Scientist: The surface this nanobody covers is a patch of helices and an adjoining loop on a fibronectin/fibrinogen-binding protein from Bacillales, possibly just one domain of it.

Target: MMRVANVNAFKQRANDLVRFVQQQLHKYQNKLAKLIEEYEQSKNKDTEQLYGELITANIYRIKQGDKEVTALNYYTNEEVVIPLNPTKSPSANAQYYYKQYNRMKTRERELQHQIQLTKDNIDYFSNNRTTITSYFCP

Starting nanobody: QVQLVESGGGLVQPGRSLRLSCAASGYDLSTNAVAWYRQAPGKQRELVASIFRRNYTDYADSVKGRFTISRDNGKNTVYLQMNSLKPEDTAVYYCNVLIDGYWGQGTQVTVSS

Colleague: Structures and binding outcomes alike are computed, not measured. Numbering is sequential along each chain, not by antibody convention. Every change is to the nanobody, and each mutant faces the incumbent, the best design so far.

Scientist: Is it true that p.Ala33Ser with p.Phe52Tyr would leave binding unaffected?

Colleague: No, predicted binding drops. Ala33 in CDR1 has no steady contact, while Phe52 in CDR2 rests against target Glu53 and Ala57. Both gain a hydroxyl, but the mutant cannot be placed reliably, so the cause is unclear.

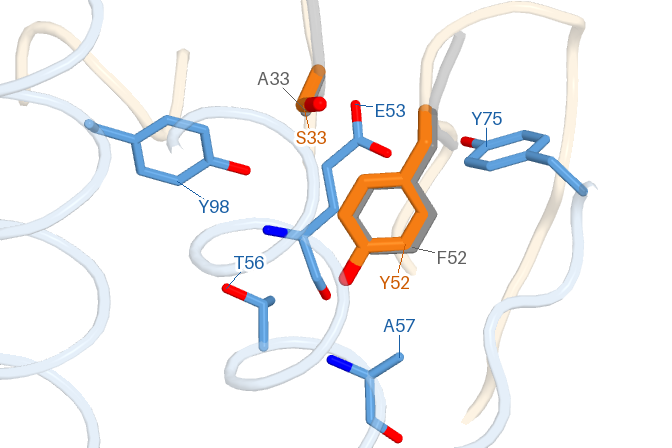
Changes p.Ala33Ser and p.Phe52Tyr are overlaid on the earlier pose, old side chains gray and new orange, with target Glu53, Ala57 and Tyr98 in blue. Throughout, dashed lines are the polar contacts of just the one model drawn; some don't hold up in repeat predictions, and the text doesn't count them.

Scientist: If p.Arg54Ala and p.Leu98Phe were the only differences, would binding stay the same?

Colleague: No, it is expected to fall sharply. Arg54 in CDR2 grazes target Tyr75; Leu98 in CDR3 lies against target Thr56 and Tyr98. Lost reach or added bulk could be responsible, but no dependable pose emerges.

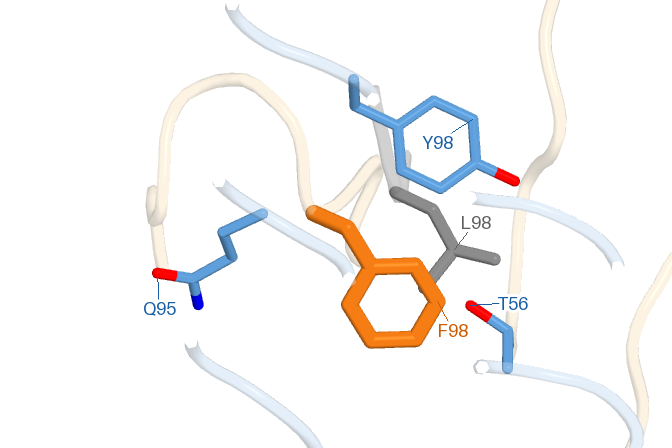
Change p.Leu98Phe is shown with target Thr56, Gln95 and Tyr98.

Scientist: Suppose I claim p.Phe52Leu with p.Ile99Val makes a better binder. Do you agree?

Colleague: I disagree; it is predicted to bind worse. Ile99 in CDR3 meets target Tyr98 and Tyr101. Both changes shrink hydrophobic side chains at the interface, perhaps loosening the fit, though the new arrangement is uncertain.

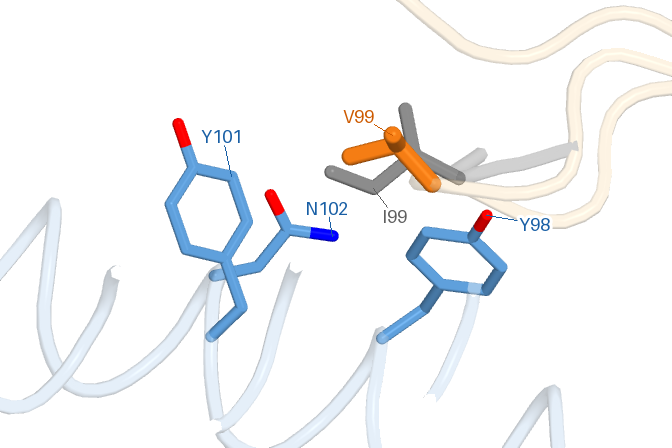
Change p.Ile99Val is shown with target Tyr98, Tyr101 and Asn102.

Scientist: Would p.Arg53Asn with p.Leu98Ser bind less well?

Colleague: Yes, far less well in the prediction. Arg53 in CDR2 forms a salt bridge with target Glu53 and hydrogen-bonds to target Gln49. Asparagine lacks its charge, and serine lacks leucine's hydrophobic bulk. Either loss could matter; the new contacts are unresolved.

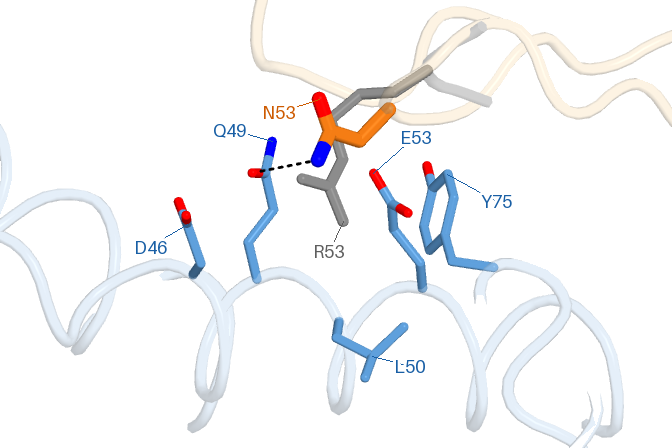
Change p.Arg53Asn is shown with target Gln49, Glu53 and Tyr75.

Scientist: Would p.Ile99Glu make binding weaker or stronger?

Colleague: Stronger, the model predicts, so it becomes the incumbent. Glutamate keeps the contact with target Tyr98 and the backbone hydrogen bond to target Asn102, and adds a hydrogen bond to target Gln49. That polar partnership may outweigh the packing lost here with target Tyr101, and between framework Leu47 and target Thr56.

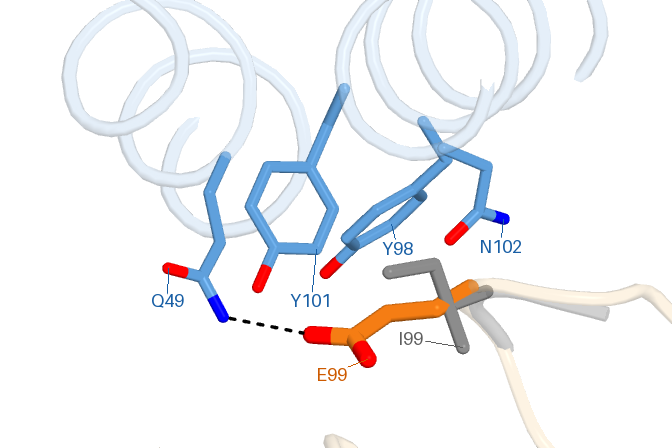
Change p.Ile99Glu is shown with target Gln49, Tyr98, Tyr101 and Asn102.

Scientist: Would p.Phe52Ile with p.Glu99Ala leave binding unaffected?

Colleague: No, computed binding drops steeply, with no trustworthy pose. Phe52's ring now spans target Glu53, Thr56 and Ala57. Isoleucine may cover them poorly, and alanine's side chain cannot hydrogen-bond to target Gln49.

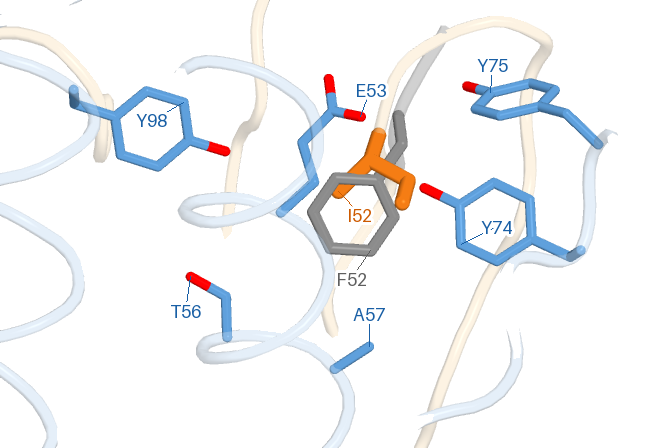
Change p.Phe52Ile is shown with target Glu53, Thr56 and Ala57.

Scientist: With p.Tyr56Val alone, would binding remain the same?

Colleague: Yes, about the same as modelled, and the incumbent stays. Tyr56 in CDR2 leans on target Tyr74; valine touches both that loop residue and neighbouring Tyr75. A small hydrophobic side chain apparently suffices.

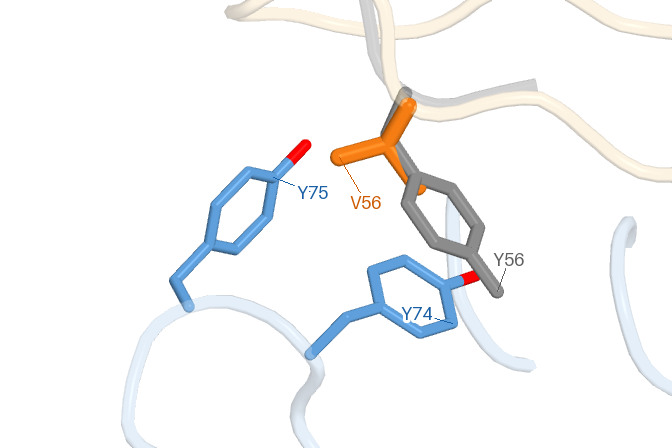
Change p.Tyr56Val is shown with target Tyr74 and Tyr75.

Scientist: My claim is that p.Tyr56Arg with p.Glu99Ile beats the incumbent. Agree or disagree?

Colleague: Disagree; predicted binding is far worse, and the placement is uncertain. Restoring isoleucine gives up glutamate's bond to target Gln49, while arginine puts a charge at the position facing target Tyr74. The reversion probably explains part of the loss.

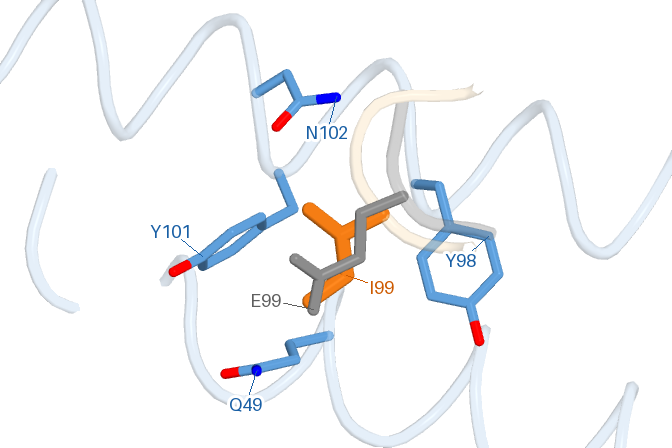
Change p.Glu99Ile is shown with target Gln49, Tyr98 and Asn102.

Scientist: Would p.Tyr56Thr with p.Asp100Glu bind less well?

Colleague: Yes, much less well by computation. Threonine offers target Tyr74 a more polar partner than valine, and lengthening Asp100 in CDR3 might disturb its hydrogen bond to target Asn102. Without a reliable structure, both ideas are tentative.

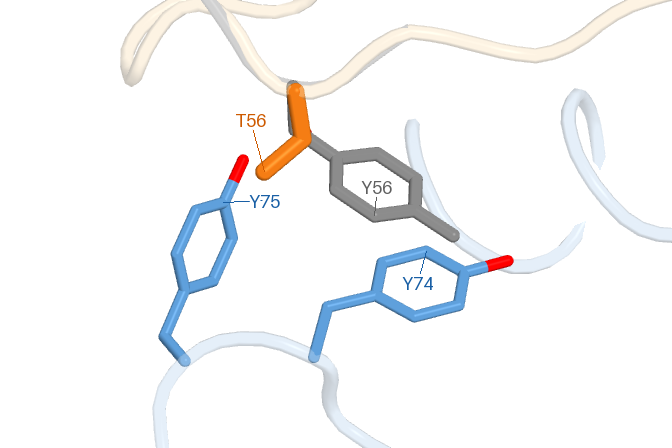
Change p.Tyr56Thr is overlaid on the earlier pose beside target Tyr74 and Tyr75.

Scientist: Is binding weaker or stronger with p.Phe52Tyr and p.Tyr56Pro?

Colleague: Much weaker, the model suggests, and it settles on no pose. Proline could distort CDR2 where it meets target Tyr74. Tyr52 appears in another losing pair, which is suspicious but does not isolate it.

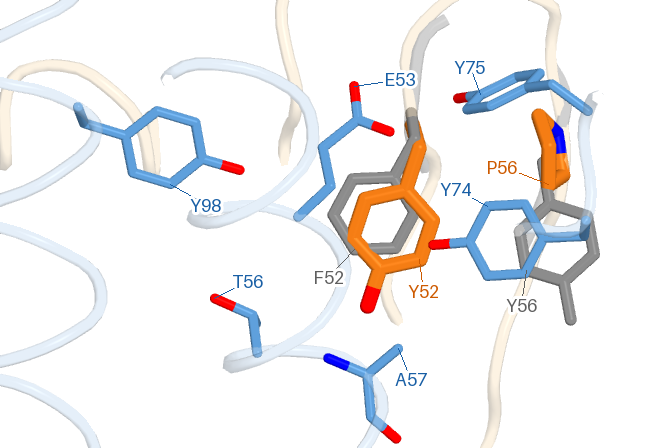
Changes p.Phe52Tyr and p.Tyr56Pro are shown with target Glu53, Ala57 and Tyr74.

Scientist: Is it true that p.Arg54Thr would leave binding unaffected?

Colleague: No, expected binding falls sharply. In the incumbent, Arg54 lies against target Tyr75. Short, branched threonine probably cannot replace a long, positively charged side chain against that ring, though its own contacts are undetermined.

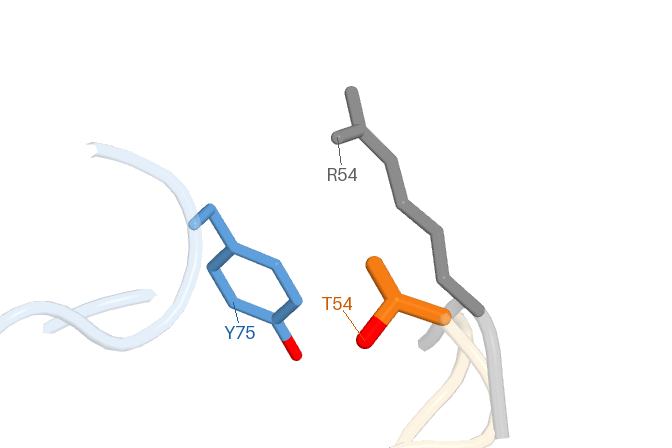
Change p.Arg54Thr is overlaid on the earlier pose beside target Tyr75.

Scientist: If only p.Thr31Asp and p.Gly101Asn differed, would binding stay the same?

Colleague: No, it is predicted to increase, and both changes carry forward. Position 31 in CDR1 loses a faint contact with target Gln49, while Asn101 in CDR3 brushes target Gln95, where glycine has no steady partner. Such small shifts hardly explain the gain.

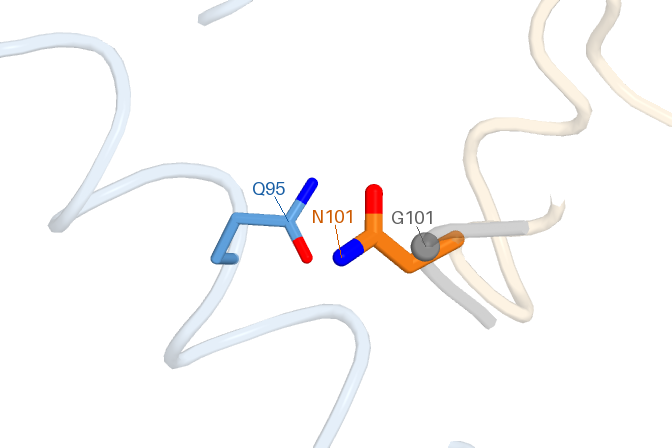
Change p.Gly101Asn is shown with target Gln95.

Scientist: Say I claim p.Ala33Ser with p.Asp100Ile binds better. Do you agree?

Colleague: I agree, as a prediction, and this becomes the incumbent. Alanine only skims target Tyr98, whereas serine nestles against it and hydrogen-bonds. Ile100 trades aspartate's hydrogen bond to target Asn102 for a light touch. Elsewhere, Asp31's backbone gains a bond to target Gln49, while Leu47 leaves target Tyr60 and Leu98 leaves target Thr56. Serine's hydroxyl plausibly helps, but neither change is isolated, and Ser33 also occurs in the weaker mutant with Tyr52.

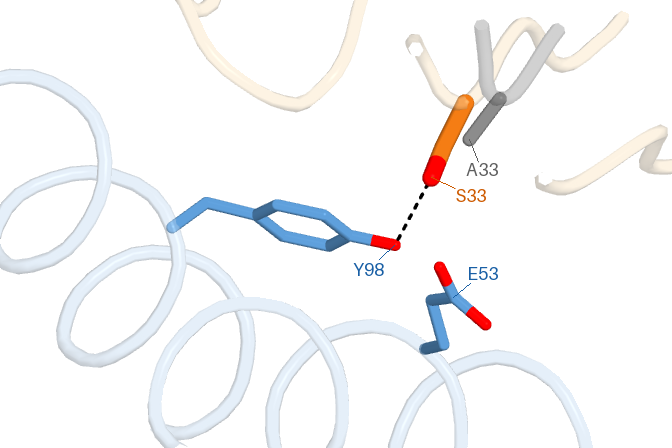
Change p.Ala33Ser is shown with target Glu53 and Tyr98.

Scientist: Would p.Arg54Phe with p.Leu98Ile bind less well?

Colleague: Yes, far less well as modelled. The replacements still meet target Tyr75 and Tyr98, respectively. However, Ser33 loses target Tyr98 and Asp31 loses target Gln49, although Leu47 regains its backbone bond to target Tyr60. The altered shapes may shift CDR1 away.

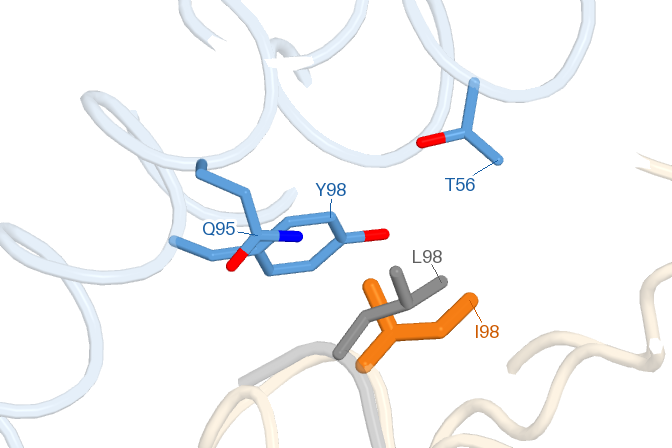
Change p.Leu98Ile is shown with target Thr56, Gln95 and Tyr98.

Scientist: Would p.Glu99Ser with p.Asn101His make binding weaker or stronger?

Colleague: Much weaker is the prediction. Serine keeps target Tyr98 and gains a backbone bond to target Asn102, but loses glutamate's current contacts with target Gln49 and Tyr101. Asp31 also loses its bond, and Ser33 its packing. New hydrogen bonds from His101 to target Gln95 and Ser33 to target Glu53 apparently cannot compensate, nor can Leu98's return to target Thr56.

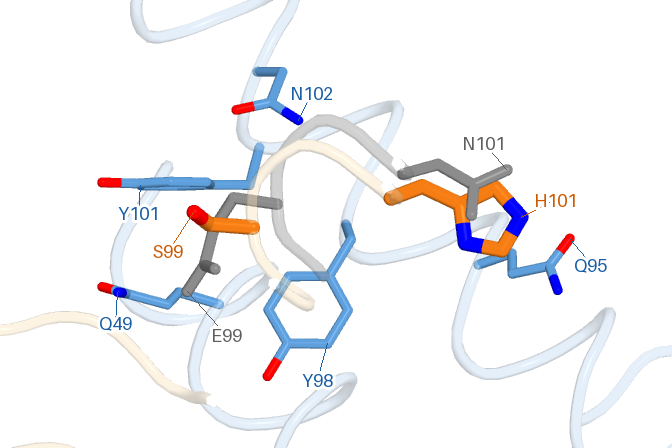
Changes p.Glu99Ser and p.Asn101His are shown with target Gln49, Gln95, Tyr98 and Tyr101.

Scientist: Which design is best overall?

Colleague: The one carrying p.Thr31Asp, p.Ala33Ser, p.Ile99Glu, p.Asp100Ile and p.Gly101Asn. It is predicted to bind far better than the start, with a confidently modelled interface.

Final nanobody: QVQLVESGGGLVQPGRSLRLSCAASGYDLSDNSVAWYRQAPGKQRELVASIFRRNYTDYADSVKGRFTISRDNGKNTVYLQMNSLKPEDTAVYYCNVLEINYWGQGTQVTVSS

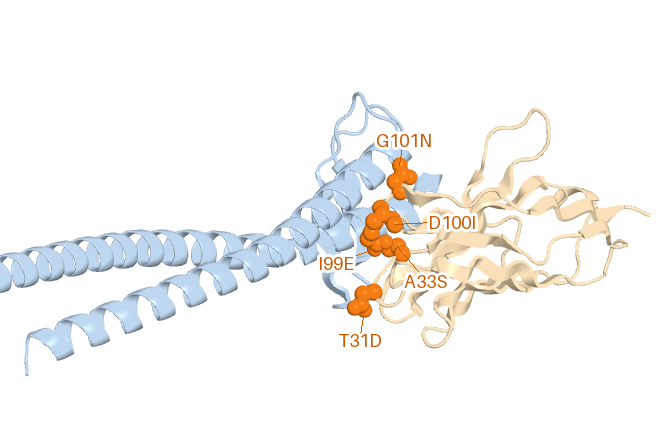
The final complex has the target in pale blue, the nanobody in pale orange and the changed side chains as orange spheres.

Scientist: So what does this target want from a binder?

Colleague: In CDR2, the predictions favor Phe52's plain ring across target Glu53, Thr56 and Ala57, Arg53's positive charge at target Glu53, and Arg54's long side chain on target Tyr75. Position 56 accepts tyrosine or valine against target Tyr74.

In CDR3, they favor hydrophobic Leu98 on target Tyr98, Glu99 accepting a hydrogen bond from target Gln49, and polar Asn101 beside target Gln95. CDR1 adds Ser33's small hydroxyl side chain and Asp31's backbone.

They disfavor threonine at 54 and isoleucine at 99, the clearest lessons because single changes isolate them. Paired changes also caution against shortening Glu99 or replacing Phe52, Arg53 or Leu98.